The target was a DUF2147 domain-containing protein from Pseudomonadota.

Target sequence: MTSLPSRLCAVACAAGLALPAFAQSMSPVGAWNTIDDETKKVKSMVRITEKDGVLSGTVEKIVDPAKQDSKCDECAGDDPRKGKPVIGMTILTDLKKESDTVWSGGKILDPNNGKSYNAKVTVIDGGRKLEMRGSILFIGRTQTWVRAE

Starting minibinder: SNIFDELFDLLDDLEDAVDKGEAGEKKKKEFKQEIREFRMAVRLAKKLVGDDKKVQKELKKAYDKMKKEKDPKKKKKLFWDLQEKVAEIVKENQ

The predicted pose of the binder on its target:
Amino acid sequence: MTSLPSRLCAVACAAGLALPAFAQSMSPVGAWNTIDDETKKVKSMVRITEKDGVLSGTVEKIVDPAKQDSKCDECAGDDPRKGKPVIGMTILTDLKKESDTVWSGGKILDPNNGKSYNAKVTVIDGGRKLEMRGSILFIGRTQTWVRAE
Amino acid sequence: SNIFDELFDLLDDLEDAVDKGEAGEKKKKEFKQEIREFRMAVRLAKKLVGDDKKVQKELKKAYDKMKKEKDPKKKKKLFWDLQEKVAEIVKENQ
Repeated sequence: MTSLPSRLCAVACAAGLALPAFAQSMSPVGAWNTIDDETKKVKSMVRITEKDGVLSGTVEKIVDPAKQDSKCDECAGDDPRKGKPVIGMTILTDLKKESDTVWSGGKILDPNNGKSYNAKVTVIDGGRKLEMRGSILFIGRTQTWVRAE
Repeated sequence: SNIFDELFDLLDDLEDAVDKGEAGEKKKKEFKQEIREFRMAVRLAKKLVGDDKKVQKELKKAYDKMKKEKDPKKKKKLFWDLQEKVAEIVKENQ
């Protein structure tokens, strides 16, 4: 019983348990509601996950009942996602941490037009929101996503 | 006239309209930055493919569609589509 609580506490607080909990709170990892810029309503839910320091995002839900069977028909012919269902599709890839709040260097697919954009994510509002910037060259737009649970 | 010259004229007109408009100073700065970025993309596209008749025809089609649109919401989307098209041209020809 030699300092097990203090060794586990020190490791957990400094490197283990505290760090993963803080990283998830300010991390893009988790479920996000995407917001339609014009209507300000939730369009979909995207789940961001991490593997080996690289983030990816998959469409879990689409709000519009008429679009539940949507497919990426406009995806490029050599894109393996062409003609595949949008629900379950990985649309965000290759994000890597740039700073405490920024992940960049990724790609995001808009399955409605089949276009891929350079992706940069900034976590804001204490981890409750993120800014998703999609761009081609230096021309782009930023959307705000809201954490869904 | 050349579509790139029409695009530069459009950008000049937009910048003048922003300067004379009633939007707040923060919104004016944001739109001016968008105009500067788009102007740079147009410059690069002209340098890379300025003599390409196919590219000019594609840009002219997108420009005319945006210019004809009367609904402000649809016109804004067409302006974004035009910006993306120019950026794609630059990316594909660098």

Nothing was tested at the bench, so all structures and effects on binding here are predictions.

In the first trial, with the binder's Glu37 changed to Ile and Gln83 to Ile, predicted binding was greatly reduced. Glu37, on helix 2, had rested against the target's Phe138, while Gln83, on helix 4, only grazed its Ile139. Despite those hydrophobic neighbours, the greasier variant could not be placed reliably, and the starting design remained the current lead.

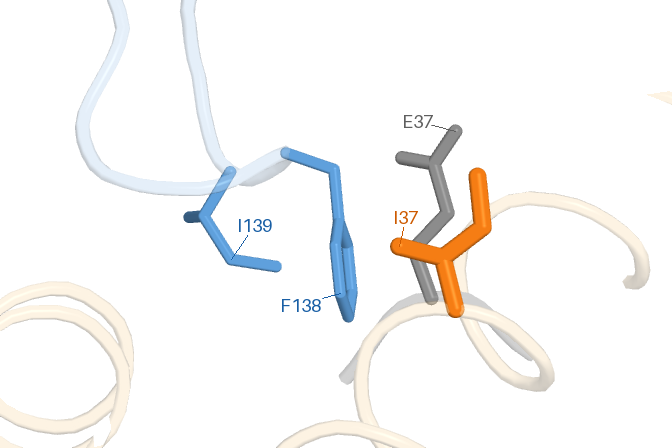
Glu37 to Ile, overlaid on the earlier pose near Phe138 and Ile139, with the old side chain gray, the new one orange and target residues blue. Throughout, dashed lines are the polar contacts of just the one model drawn; only those that persist from model to model count as bonds in the text.

Carrying Glu37 to Trp and Lys77 to Tyr, the modelled complex appeared less stable than the current lead. Trp37 still leaned on the target's Phe138, and Tyr77, like the helix 4 lysine it replaced, found no lasting partner. The added aromatic bulk reached nothing new, and the binder's Trp80 lost touch with the target's Gly140.

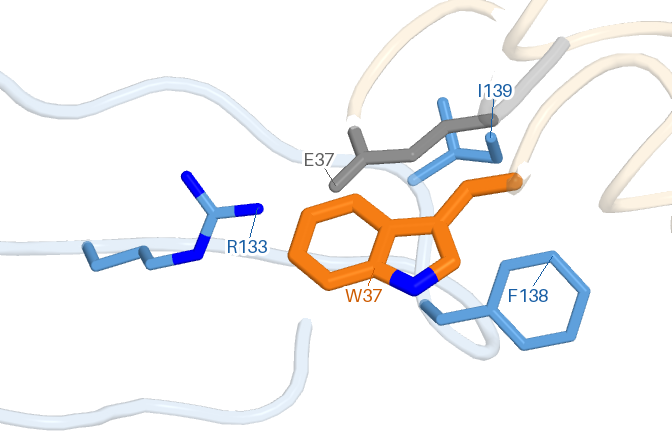
Glu37 to Trp, with target Arg133, Phe138 and Ile139.

Checked in silico, Leu44 to Lys with Glu88 to Phe looked like a downgrade. On helix 2, Lys44 largely gave up the leucine's packing against the target's Phe138. On helix 4, Phe88 lay against the target's Lys115, Tyr117 and Ile136 but sacrificed the salt bridge to Lys115. Either loss could have outweighed the new packing.

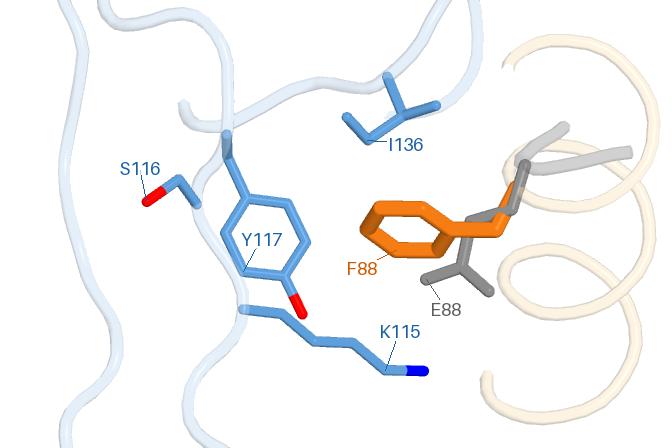
Glu88 to Phe, with target Lys115, Tyr117 and Ile136.

With Gln83 to Asp and Glu84 to Ala, the binder's predicted hold loosened sharply, leaving no trustworthy bound arrangement. Glu84, on helix 4, had packed against and hydrogen-bonded to the target's Tyr117. Alanine may have been too small to cover that ring, or Asp83 may have brought unwelcome charge near the target's Ile139.

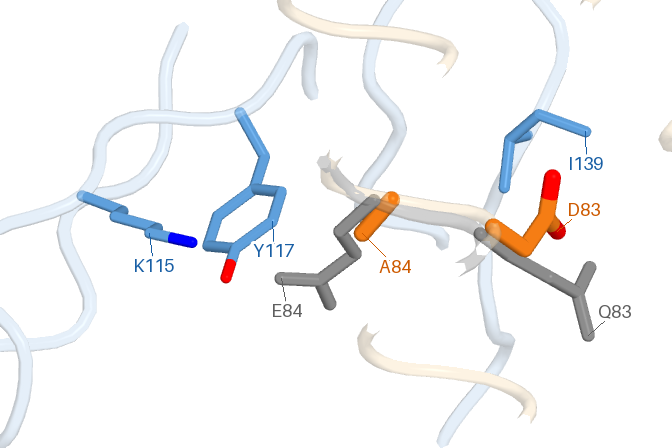
Gln83 to Asp and Glu84 to Ala, overlaid on the earlier pose near target Lys115, Tyr117 and Ile139.

Glu37 to Leu, on its own, yielded a binder predicted to grip far less firmly, with no dependable placement on the target. Leucine would seem a natural partner for the target's Phe138, so the glutamate's packing there did not explain the result. Presumably its charge or polarity mattered.

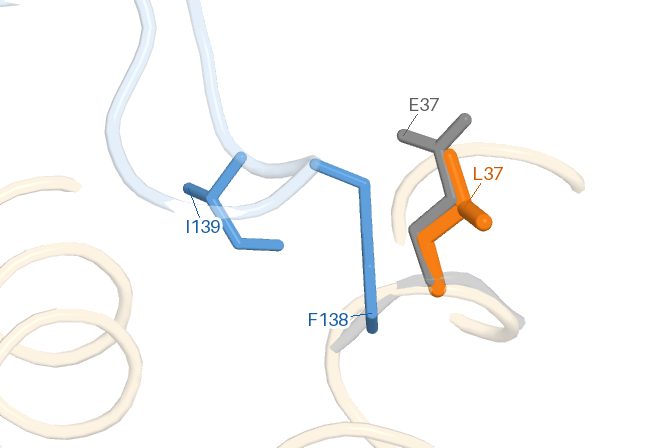
Glu37 to Leu, overlaid on the earlier pose near target Phe138 and Ile139.

With Ala41 to Ile and Ala87 to Glu applied, predicted binding fell steeply, and the model settled on no clear complex. Ala41, on helix 2, had sat against the target's Phe138 and Ile139, and Ala87, on helix 4, against its Ile136 and Ile139. Larger side chains probably crowded this hydrophobic patch, and glutamate would also have risked burying a charge.

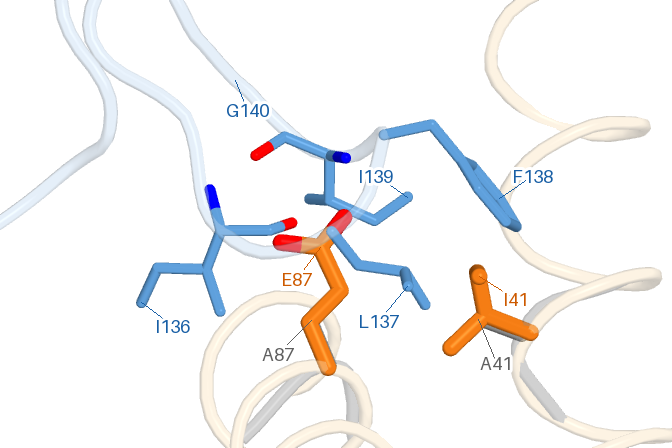
Ala41 to Ile and Ala87 to Glu, overlaid on the earlier pose near target Ile136 through Gly140.

Carrying Lys73 to Tyr and Lys91 to Leu, both on helix 4, the computed complex appeared more stable, and this became the current lead. Lys73 had made no persistent contact, whereas Tyr73 lay against the target's Glu38. Leu91 exchanged a likely repulsion from the target's Lys107 for hydrophobic packing on its Ile136 and Leu137. Either edit, or both, could have been responsible.

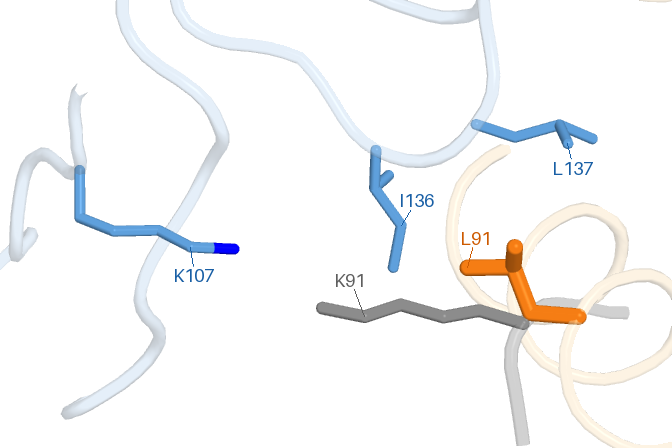
Lys91 to Leu, with target Lys107, Ile136 and Leu137.

Ala41 to Ile with Ala87 to Gly looked, in silico, like a major downgrade. Ile41 reached the target's Leu137 as well as Phe138 and Ile139, but the binder's Leu44 came off Phe138. Gly87 scarcely met the target's Ile136 and Leu137, which the alanine had been touching. Crowding at 41 and a gap at 87 were both plausible, and glycine also tends to weaken helices.

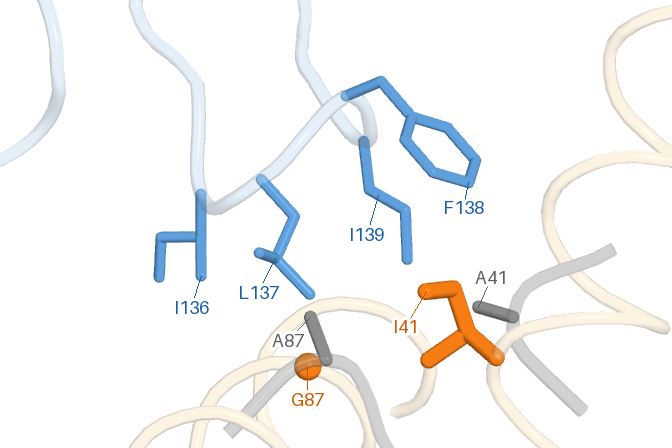
Ala41 to Ile and Ala87 to Gly, with target Ile136 through Ile139.

With Glu37 to Ala and Ala87 to Arg, the modelled hold slackened drastically, and no credible pose emerged. In the current lead, Glu37 formed a salt bridge with the target's Arg133, which suggested why leucine had fared badly there. Alanine could not make that bridge either, and arginine put a long, charged side chain where a methyl group had met the target's Ile136 and Leu137.

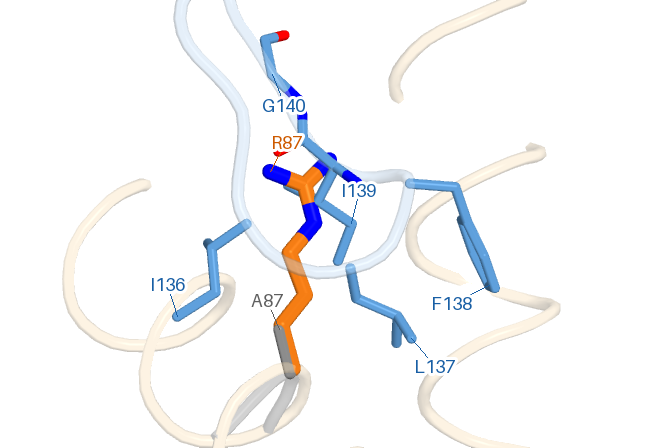
Ala87 to Arg, overlaid on the earlier pose near target Ile136 through Gly140.

Leu91 to Ile gave a binder expected to grip about as firmly as the current lead, which was retained. Isoleucine covered the same target residues, Ile136 and Leu137, suggesting that the exact branching of the side chain mattered little.

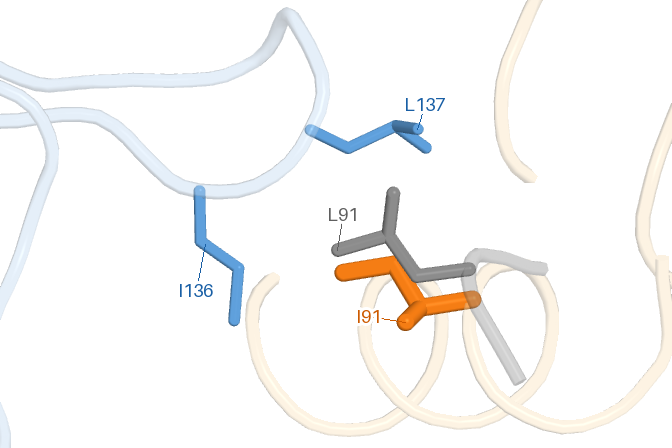
Leu91 to Ile, with target Ile136 and Leu137.

With Trp80 to His and Glu88 to Arg, binding was predicted to be much weaker, and the binder's position became uncertain. Trp80, on helix 4, had lain across the target's Gly140 and Arg141, and histidine offered a much smaller ring. Arg88 reversed the charge that had paired with the target's Lys115, presumably turning attraction into repulsion.

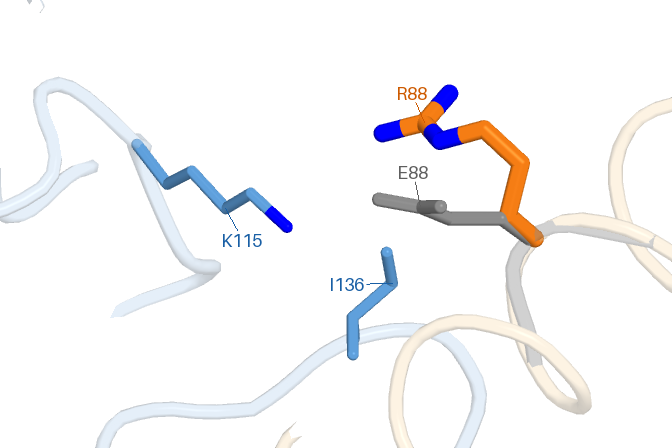
Glu88 to Arg, overlaid on the earlier pose near target Lys115 and Ile136.

Carrying Phe38 to Tyr and Val90 to Ile, the predicted complex appeared less stable. The binder's Tyr38, on helix 2, pressed on the target's Ile139, which the phenylalanine had only brushed, and Ile90, on helix 4, kept the valine's contact with Leu137. However, the binder's Leu44, Ala87 and Leu91 all lost packing, as though the added bulk had shifted the fit.

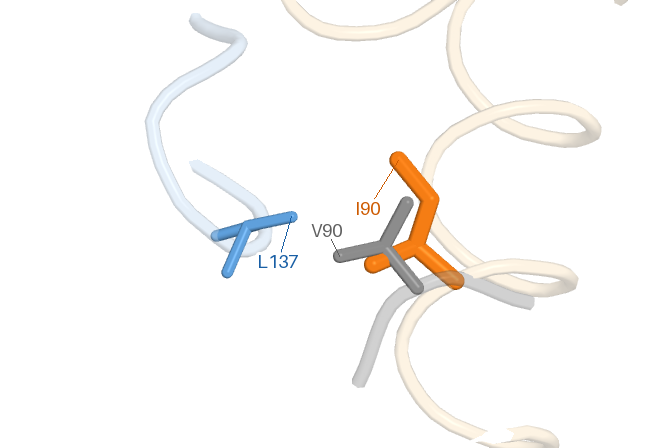
Val90 to Ile, with target Leu137.

Checked computationally, Glu84 to Gln with Leu91 to Val looked like a wash, and neither was kept. Gln84 preserved the hydrogen bond and packing with the target's Tyr117 but dropped the salt bridge Glu84 now made to Lys115. Val91 retained the target's Leu137 but not Ile136. The charge at 84 therefore seemed dispensable.

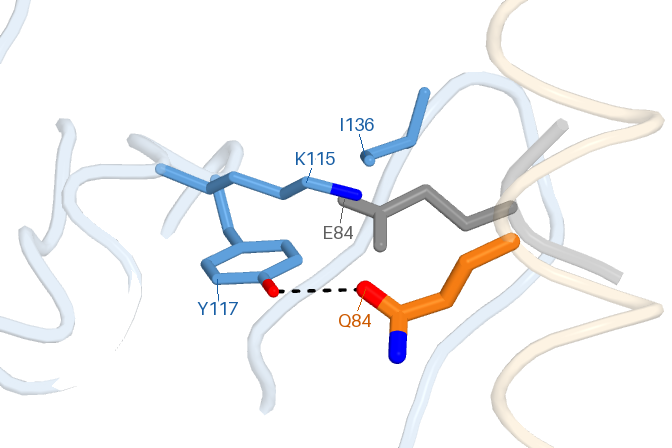
Glu84 to Gln, with target Lys115, Tyr117 and Ile136.

With Lys77 to Glu, the predicted hold tightened, and the variant became the current lead. The lysine had lacked a stable partner, whereas the glutamate formed a salt bridge with the target's Arg141. That pairing probably explained the gain, which came even though the binder's Asp71, in a loop, now sat near the like-charged Glu38 of the target.

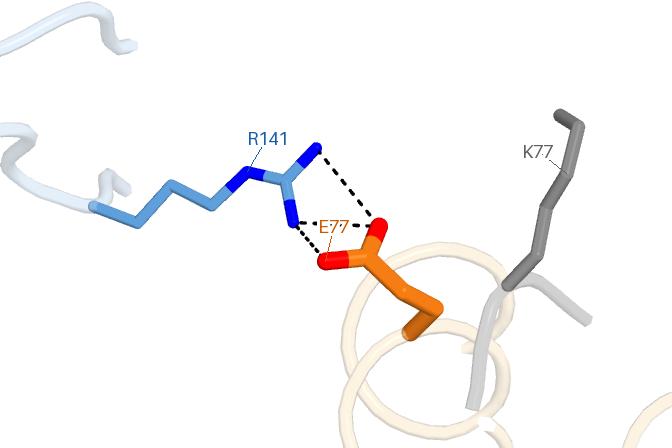
Lys77 to Glu, with target Arg141.

Trp80 to Phe with Val90 to Ile produced a binder predicted to grip less firmly. Trp80 had by now spanned the target's Tyr117, Ile139, Gly140 and Arg141, but phenylalanine reached only Arg141. Ile90 still met the target's Leu137, while the binder's Glu37 lost its bridge to Arg133. The smaller ring was a likely cause, though Ile90 had also featured in an earlier setback.

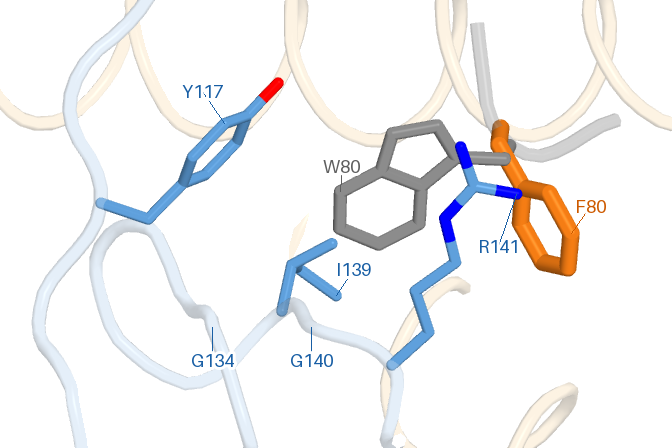
Trp80 to Phe, with target Tyr117, Ile139, Gly140 and Arg141.

With Tyr73 to Asn and Trp80 to Gln applied, computed binding dropped greatly. Asn73 hardly reached the target's Glu38, and Gln80 kept only Arg141. The binder's Glu77 also lost its salt bridge to that arginine, which paired with Glu84 instead. Small polar side chains apparently could not replace the broad surfaces of the rings.

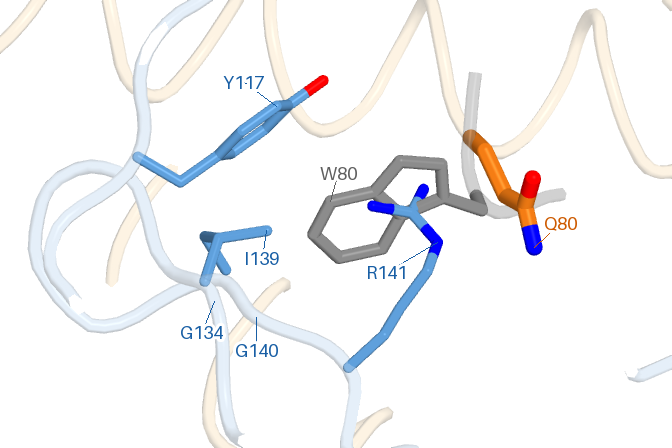
Trp80 to Gln, with target Tyr117, Ile139, Gly140 and Arg141.

Carrying Met40 to Arg and Glu84 to Val, the modelled complex appeared more stable and took over as the current lead. Arg40, on helix 2, lay against the target's Phe138 as methionine had. Val84 gave up the salt bridge and hydrogen bond but packed against the target's Lys115, Tyr117 and Ile136, suggesting that nonpolar coverage sufficed there. The binder's Glu37 also gained packing on Ile139 and a hydrogen bond to the Gly140 backbone. The two edits' contributions could not be separated.

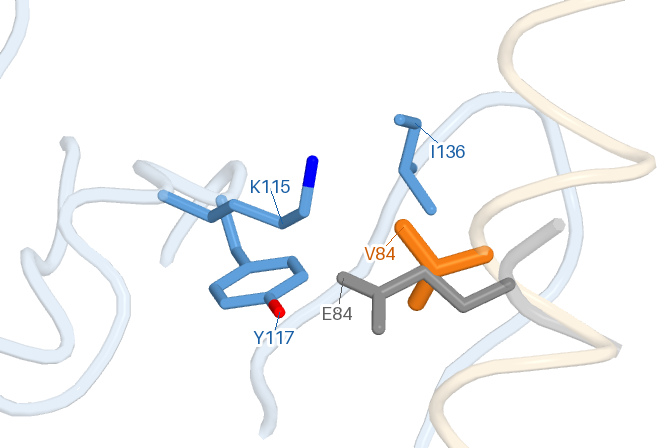
Glu84 to Val, with target Lys115, Tyr117 and Ile136.

In silico, Tyr73 to Trp looked like an even trade, and the tyrosine stayed. Both rings rested on the target's Asp37 and Glu38, so the larger one found no new partner, while the binder's Lys76 lost its salt bridge to Asp37.

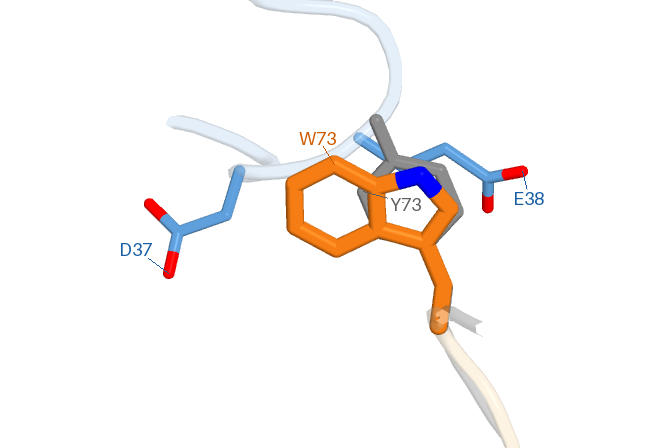
Tyr73 to Trp, with target Asp37 and Glu38.

The best design overall thus carried Met40 to Arg, Lys73 to Tyr, Lys77 to Glu, Glu84 to Val and Lys91 to Leu. It was predicted to bind far better than the starting design, with a confidently modelled interface.

Final minibinder: SNIFDELFDLLDDLEDAVDKGEAGEKKKKEFKQEIREFRRAVRLAKKLVGDDKKVQKELKKAYDKMKKEKDPYKKKELFWDLQVKVAEIVLENQ

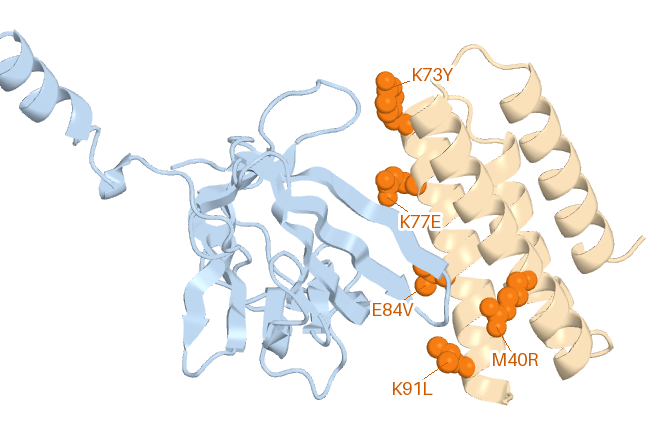
The final complex, with the target pale blue, the binder pale orange and side chains that differ from the start as orange spheres.

The predictions favored a close hydrophobic fit around the target's Ile136 to Ile139. On the binder, that meant alanines at 41 and 87, Leu44 and a long side chain at 40 against Phe138, Val90 against Leu137, and leucine or a similar aliphatic residue at 91. They also favored Val84 and the broad ring of Trp80 against the target's Tyr117, and a large aromatic at 73 beside its Asp37 and Glu38.

Around that core, the preferred designs matched the target's charges: Glu37 with Arg133, Glu77 with Arg141, Glu88 with Lys115, and Lys76 with Asp37. Replacing Glu37 with leucine was enough to undo the predicted complex. On the weaker evidence of paired edits, the predictions also argued against shrinking Trp80, removing the acid at 88, enlarging 41 or 90, placing charge at 44 or 87, and reducing 87 to glycine.